Nanobody design against a Bacillota ribosome-associated protein

Target, a ribosome-associated protein from Bacillota: MKVSETQVSITTEYIKLEALLKHAGISETGGQAKTMIQGGEVQVNGEVCLQRGKKIRPGDSIMVAGRKYVVR

Starting nanobody: DVQLVESGGGLVQAGGSLRLSCAASGFTFSSDAMYWGRQAPGKGREWVSGISTGGTSTAYASSVKGRFTISRDNAKNTLYLQMNNLKPEDTALYYCAKERDGADDDSSPDEQNYWGQGTQVTVSS

This is the structural model for those sequences.
């Protein structure tokens, strides 16, 4: 089954993973984002990432709930 | 009053094994992901491994993958690191850690986490 892919634009050098989830509309609150990240539901560049403050840069990708988000 | 107390370190020969423990208190342990880090003399702290709140997802630094196993017992508020096939380059002070709540700024990594005092692991050749 093909994984859906969404582009997410940022204008800064990086965005923290928790903020990215809110920016992309994946989570509505910081508490939701914490639960998703620390529950092991989020991958960064193919690896599970448990750090809410992980710096995500253009070219990085995340995977959440079977959906891929590519940051540009 | 987050408190993290590591134990189980020691002197071991290359190829040997150790199991580290981290006793946690002052927060709801089962609601936080937990991490192991280490610091060799004269170097910065290196992330080693992490484990999700339920223990079902784990992550490892490439230097330890396949040799170290992180686990947790939420009923005992205890985090573990099983270290196998130890190498001299694994010699370090090992710390358990959790992220501080509200750490969504451009804070330094040391300011983003609570850390224990550490337990020394020394691997002789």
């Amino acid at each position: 089954m093909k994984v859906s892919e969404t582009q997410v634009s940022i204008t800064t050098e990086y965005i923290k993973l928790e903020a990215l989830l809110k920016h992309a509309g994946i989570s509505e609150t910081g508490g939701q984002a914490k639960t998703m990240i620390q529950g092991g539901e989020v991958q960064v560049n193919g690896e599970v990432c448990l750090q809410r403050g992980k710096k995500i840069r253009p070219g990085d990708s995340i995977m959440v709930a079977g959906r891929k988000y590519v940051v540009r | 009053d987050v408190q993290l107390v590591e134990s189980g370190g020691g002197l071991v020969q290359a190829g040997g094994s150790l199991r580290l423990s981290c006793a946690a208190s002052g927060f709801t342990f089962s609601s936080d992901a937990m991490y192991w880090g280490r610091q060799a003399p004269g170097k910065g702290r290196e992330w080693v491994s992490g484990i999700s709140t339920g223990g079902t997802s784990t992550a490892y630094a490439s230097s330890v993958k396949g040799r170290f196993t992180i686990s947790r017992d939420n009923a005992k508020n205890t985090l573990y690191l099983q270290m196998n096939n130890l190498k001299p380059e694994d010699t370090a002070l090992y710390y358990c850690a959790k992220e501080r709540d509200g750490a969504d700024d451009d804070s330094s990594p040391d300011e983003q986490n609570y850390w224990g005092q550490g337990t020394q692991v020394t691997v002789s050749s």

All structures here are modeled, so every effect on binding is a prediction, not a measurement.

Problem: The starting nanobody is the reference. How does it fare with A to T at position 33 in CDR1, plus G to W at position 50 and S to T at position 52 in CDR2?

Solution: It comes out behind in the prediction. Binder A33 originally lies against target Q38 and L50, G50 grazes target L50, and S52 rests on target G39. Larger side chains may not fit there, but the new design has no reliable pose to confirm this.

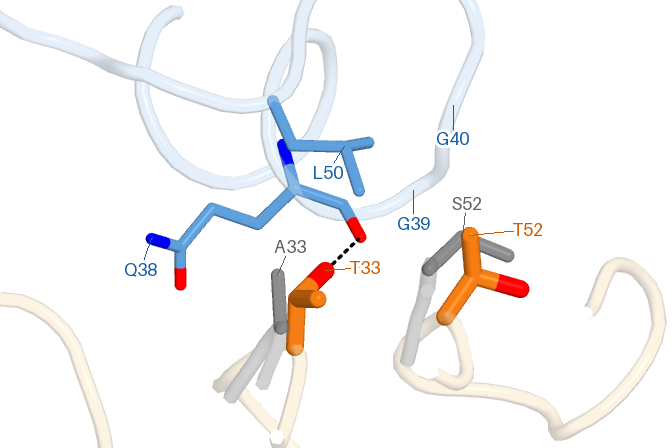
A to T at position 33 and S to T at position 52, old side chains gray and new orange, with target Q38, G39, G40 and L50 in blue. In every panel, a dashed line is a polar contact in that particular model; the text counts only contacts that most of the models share.

Problem: What follows from S to R at position 52 with D to G at position 106 in CDR3?

Solution: The predicted effect is negative, and the binder's placement becomes uncertain. Binder D106 has no lasting contact to lose, so suspicion falls on fitting a long arginine against target G39.

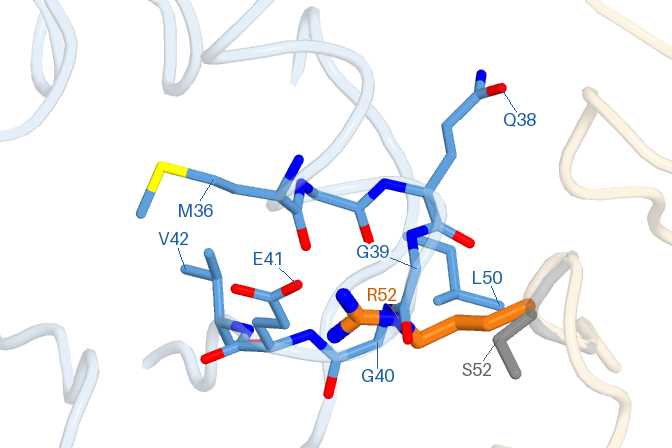
S to R at position 52, overlaid on the reference pose near target Q38, G39 and G40.

Problem: What about Y to F at position 35, I to Y at position 51 and D to Y at position 101, one in each CDR?

Solution: The combination is predicted to weaken binding. Phenylalanine lacks the hydroxyl that bonds binder Y35 to the backbone of target L50, and tyrosine cannot reproduce binder D101's salt bridge with target K34. Binder I51 only brushes the target. The lost polar groups may matter, though the new contacts are unresolved.

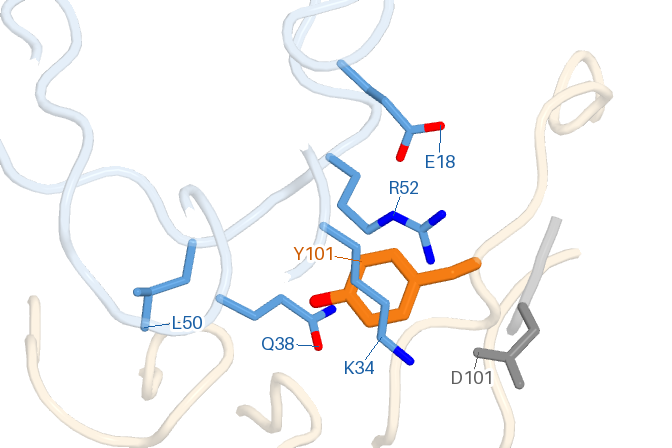
D to Y at position 101, overlaid on the reference pose near target K34, Q38 and R52.

Problem: How does D to G at position 32 with G to K at position 50 compare?

Solution: This design falls behind in the prediction and cannot be placed reliably. Glycine removes the charge pairing binder D32 with target K34, while lysine may crowd target L50.

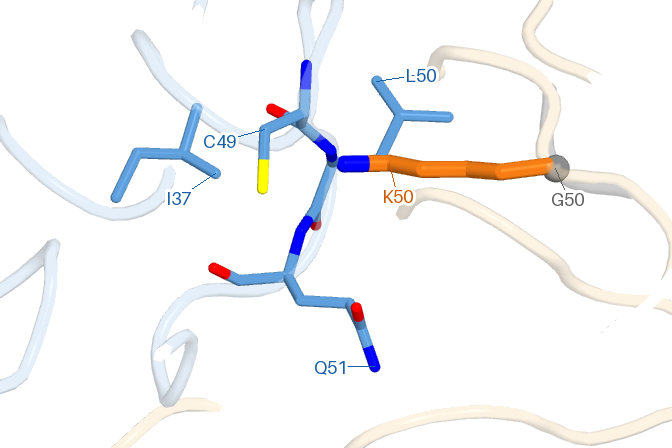
G to K at position 50, overlaid on the reference pose near target L50 and Q51.

Problem: What happens with S to D at position 31, S to G at position 57 and R to S at position 100?

Solution: Predicted binding is about level, so the reference stays. These residues make glancing contacts at most, before or after. A new salt bridge between binder K65 and target E47 brings no evident net gain.

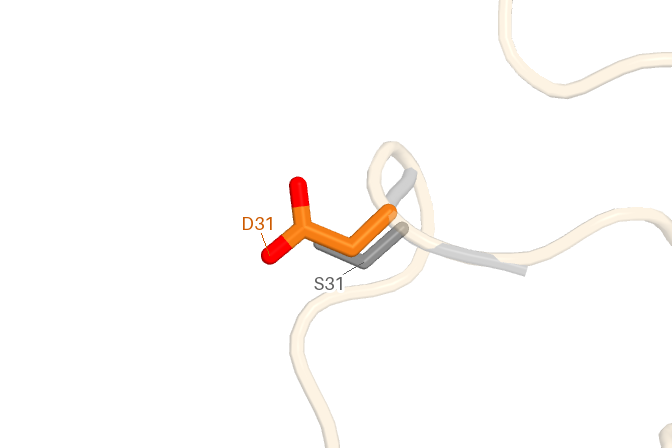
S to D at position 31, with no target residue near enough to draw.

Problem: How does a design fare with S to T at position 52 and E to D at position 99?

Solution: The predicted effect is negative. Binder E99 hydrogen-bonds to target Q38 and the backbone of target R52. The shorter aspartate may not reach them, or branched threonine may crowd target G39; no dependable pose settles the matter.

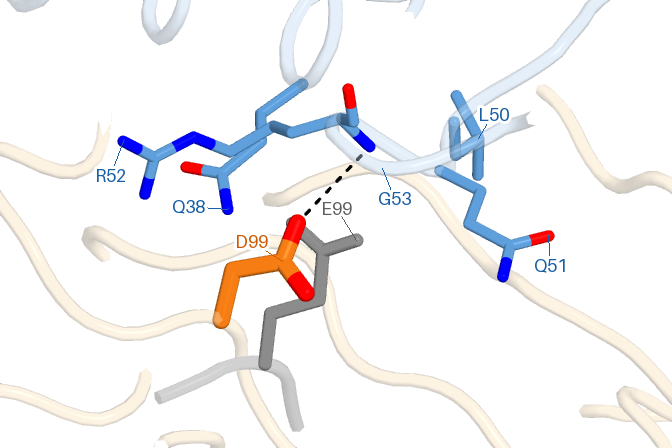
E to D at position 99, with target Q38, Q51 and R52.

Problem: What comes of S to D at position 31, G to D at position 102 and Q to R at position 112?

Solution: The prediction hardly moves, and none is kept. Binder position 31 remains peripheral and 102 still lacks a steady partner. Binder R112 brings positive charge near the likewise positive target K16, and binder A33 slips off target L50, without a clear net cost.

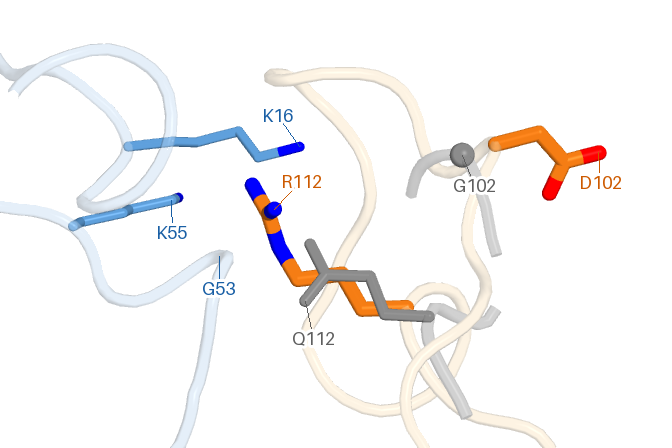
Q to R at position 112 and G to D at position 102, with target K16, G53 and K55.

Problem: What if S to D at position 52 accompanies G to D at position 102?

Solution: The pair is predicted to weaken binding, with no well-defined pose. Since the previous design tolerates binder D102, the likelier cause is the charged aspartate at 52, where serine fits against target G39.

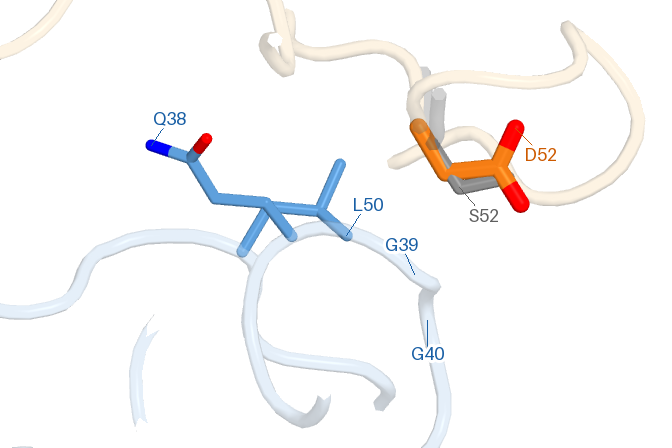
S to D at position 52, with target Q38, G39 and G40.

Problem: Within CDR3, what do E to L at position 99, R to Q at position 100 and S to Y at position 107 do?

Solution: They put the design behind in the prediction. Its contacts are uncertain, but leucine cannot supply binder E99's side-chain hydrogen bonds to target Q38 and R52. That loss is a plausible cause, as binder R100 and S107 have no persistent partners in the reference.

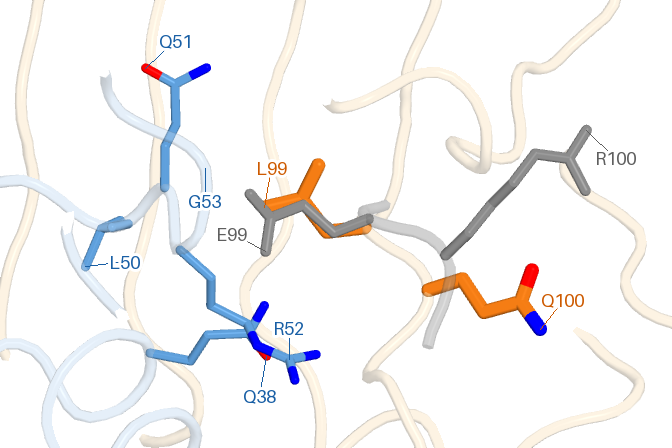
E to L at position 99 and R to Q at position 100, overlaid on the reference pose near target Q38, Q51 and R52.

Problem: What about A to L at position 103, D to S at position 104 and Q to I at position 112?

Solution: The predicted effect is roughly neutral, leaving the reference in place. Binder L103 now meets target E18 and binder S104 bonds to the backbone of target G53, while position 112 loses its faint contact with target K16. The contacts alone do not explain the tie.

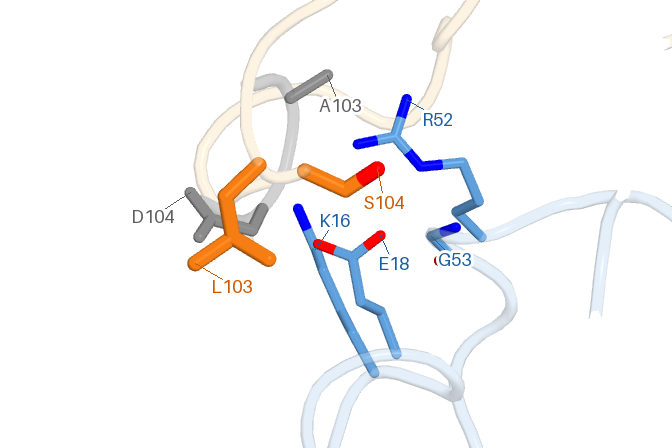
D to S at position 104 and A to L at position 103, with target K16, E18, R52 and G53.

Problem: How does S to Y at position 57 with A to L at position 103 compare?

Solution: It comes out far ahead in the prediction and becomes the reference. Where serine only skims the surface, binder Y57 lies against target G40 and V48, plausibly because exposed glycine and nonpolar valine suit a broad ring. Binder L103 settles against target R52, and CDR3 gains backbone hydrogen bonds to target R52 and K16. The same leucine appears in the preceding, level design, which points toward tyrosine without isolating it.

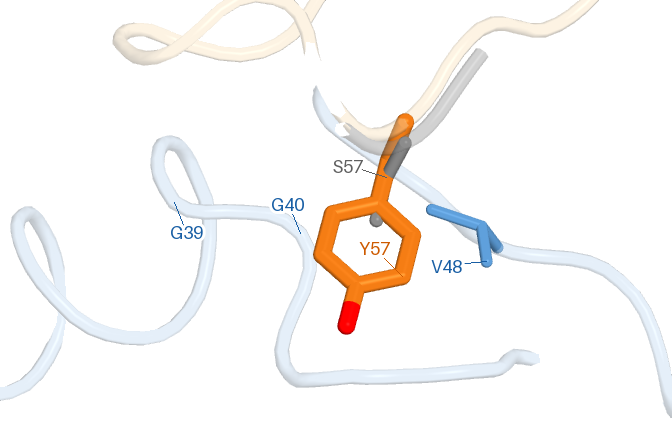
S to Y at position 57, with target G39, G40 and V48.

Problem: From this reference, what follows from I to L at position 51 and Y to P at position 57?

Solution: The predicted effect is strongly negative, and no trustworthy pose emerges. Proline removes the aromatic ring covering target G40 and V48 and may distort CDR2. Binder I51 has little target contact, but replacing it could also disturb the loop.

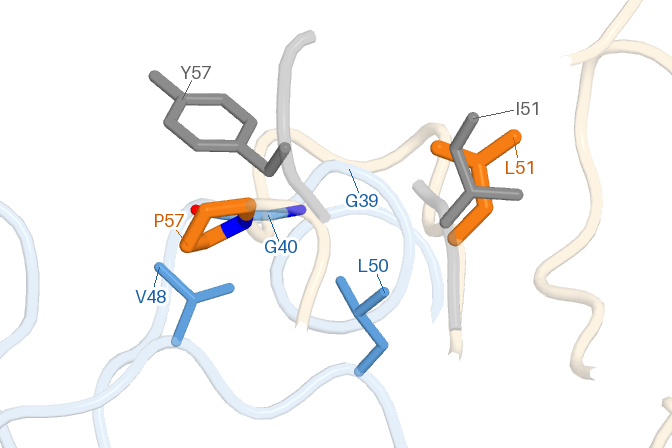
Y to P at position 57 and I to L at position 51, overlaid on the reference pose near target G40, V48 and L50.

Problem: What happens with D to P at position 105, P to E at position 109 and Q to D at position 112?

Solution: These substitutions are predicted to strengthen binding, and all carry forward. Binder position 105 gives up the salt bridge it has with target K16 in the reference, but binder D112 forms one instead, and binder S107 hydrogen-bonds to the same lysine. Binder E109 adds a hydrogen bond to target Q51. Together these gains seem to outweigh the further loss of binder D101's salt bridge with target K34.

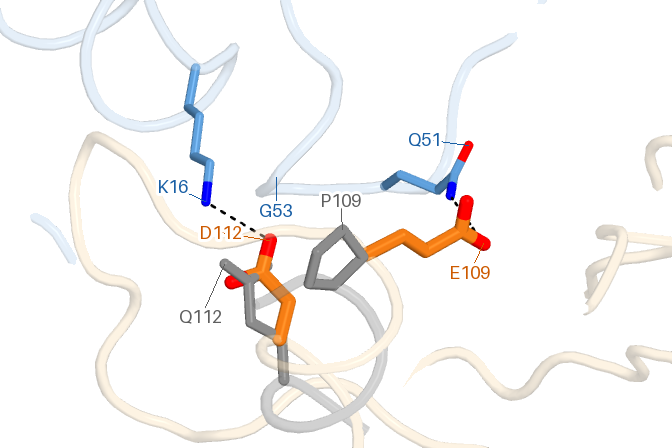
Q to D at position 112 and P to E at position 109, with target K16, Q51 and G53.

Problem: In CDR2, what do T to G at position 53 and Y to N at position 57 do?

Solution: The design comes out behind in the prediction. Binder positions 53 and 33 both lose backbone hydrogen bonds to target Q38. Binder N57 bonds to the backbone of target G39 and still meets G40, but leaves V48 uncovered. The new bond apparently cannot repay these losses.

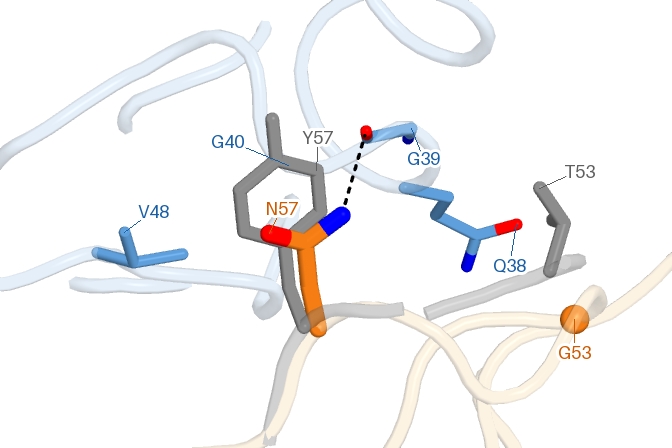
Y to N at position 57 and T to G at position 53, with target Q38, G39, G40 and V48.

Problem: What comes of S to M at position 52, L to Q at position 103 and S to W at position 107?

Solution: They are predicted to weaken binding greatly, leaving the pose undetermined. Methionine may crowd target G39, glutamine may sit less well than leucine against target R52, and tryptophan lacks serine's hydroxyl for bonding to target K16. Their shares cannot be separated.

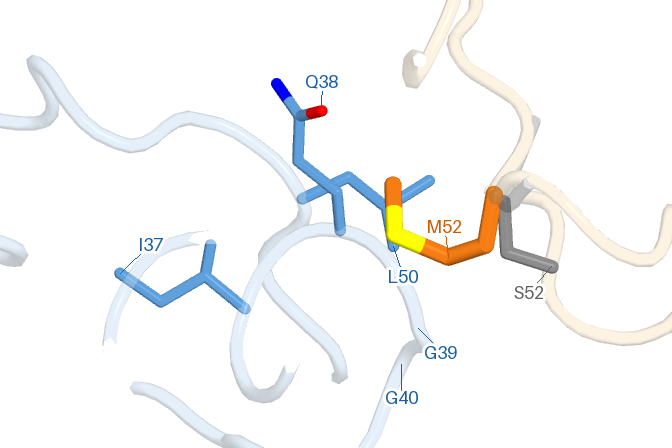
S to M at position 52, overlaid on the reference pose near target Q38, G39 and G40.

Problem: How does R to K at position 100 with D to P at position 104 compare?

Solution: The predicted effect is positive, and both are kept. Binder positions 100 and 104 retain their backbone hydrogen bonds to target R52 and K16, respectively, while binder P105 gains one to target Y14. Adjacent prolines may stiffen CDR3 in a suitable shape, though lysine could also contribute.

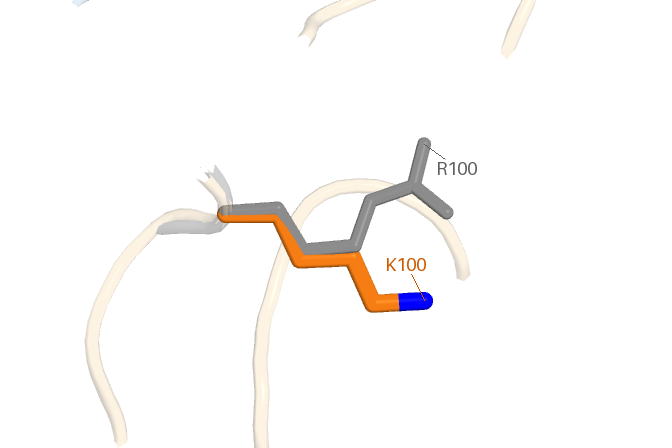
R to K at position 100, with no target residue near enough to draw.

The best design overall, far ahead of the start in the prediction: DVQLVESGGGLVQAGGSLRLSCAASGFTFSSDAMYWGRQAPGKGREWVSGISTGGTYTAYASSVKGRFTISRDNAKNTLYLQMNNLKPEDTALYYCAKEKDGLPPDSSEDEDNYWGQGTQVTVSS

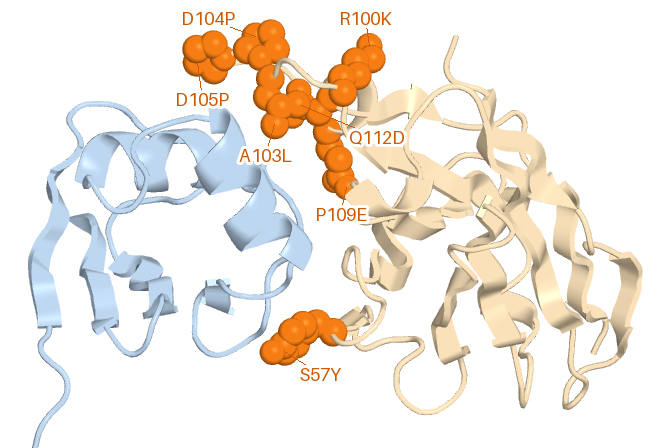
The final complex, target pale blue and binder pale orange, with side chains that differ from the start as orange spheres.

The predictions favor a binder that surrounds target Q38 with A33, T53 and the long acidic side chain of E99. Binder D32 supplies an acid for target K34, Y35 a hydroxyl for the backbone of target L50, and Y57 an aromatic face for target G40 and V48. In CDR3, they favor nonpolar L103 against target R52, E109 bonding to target Q51, small polar S107 and acidic D112 at target K16, and K100, P104 and P105 bonding through their backbones. This support comes from combined substitutions, so individual contributions remain inferred.

The predictions disfavor enlarging binder S52, since every design that does so falls behind. They also argue against adding bulk at binder position 50, shortening E99 or making it nonpolar, and giving up the aromatic ring at position 57.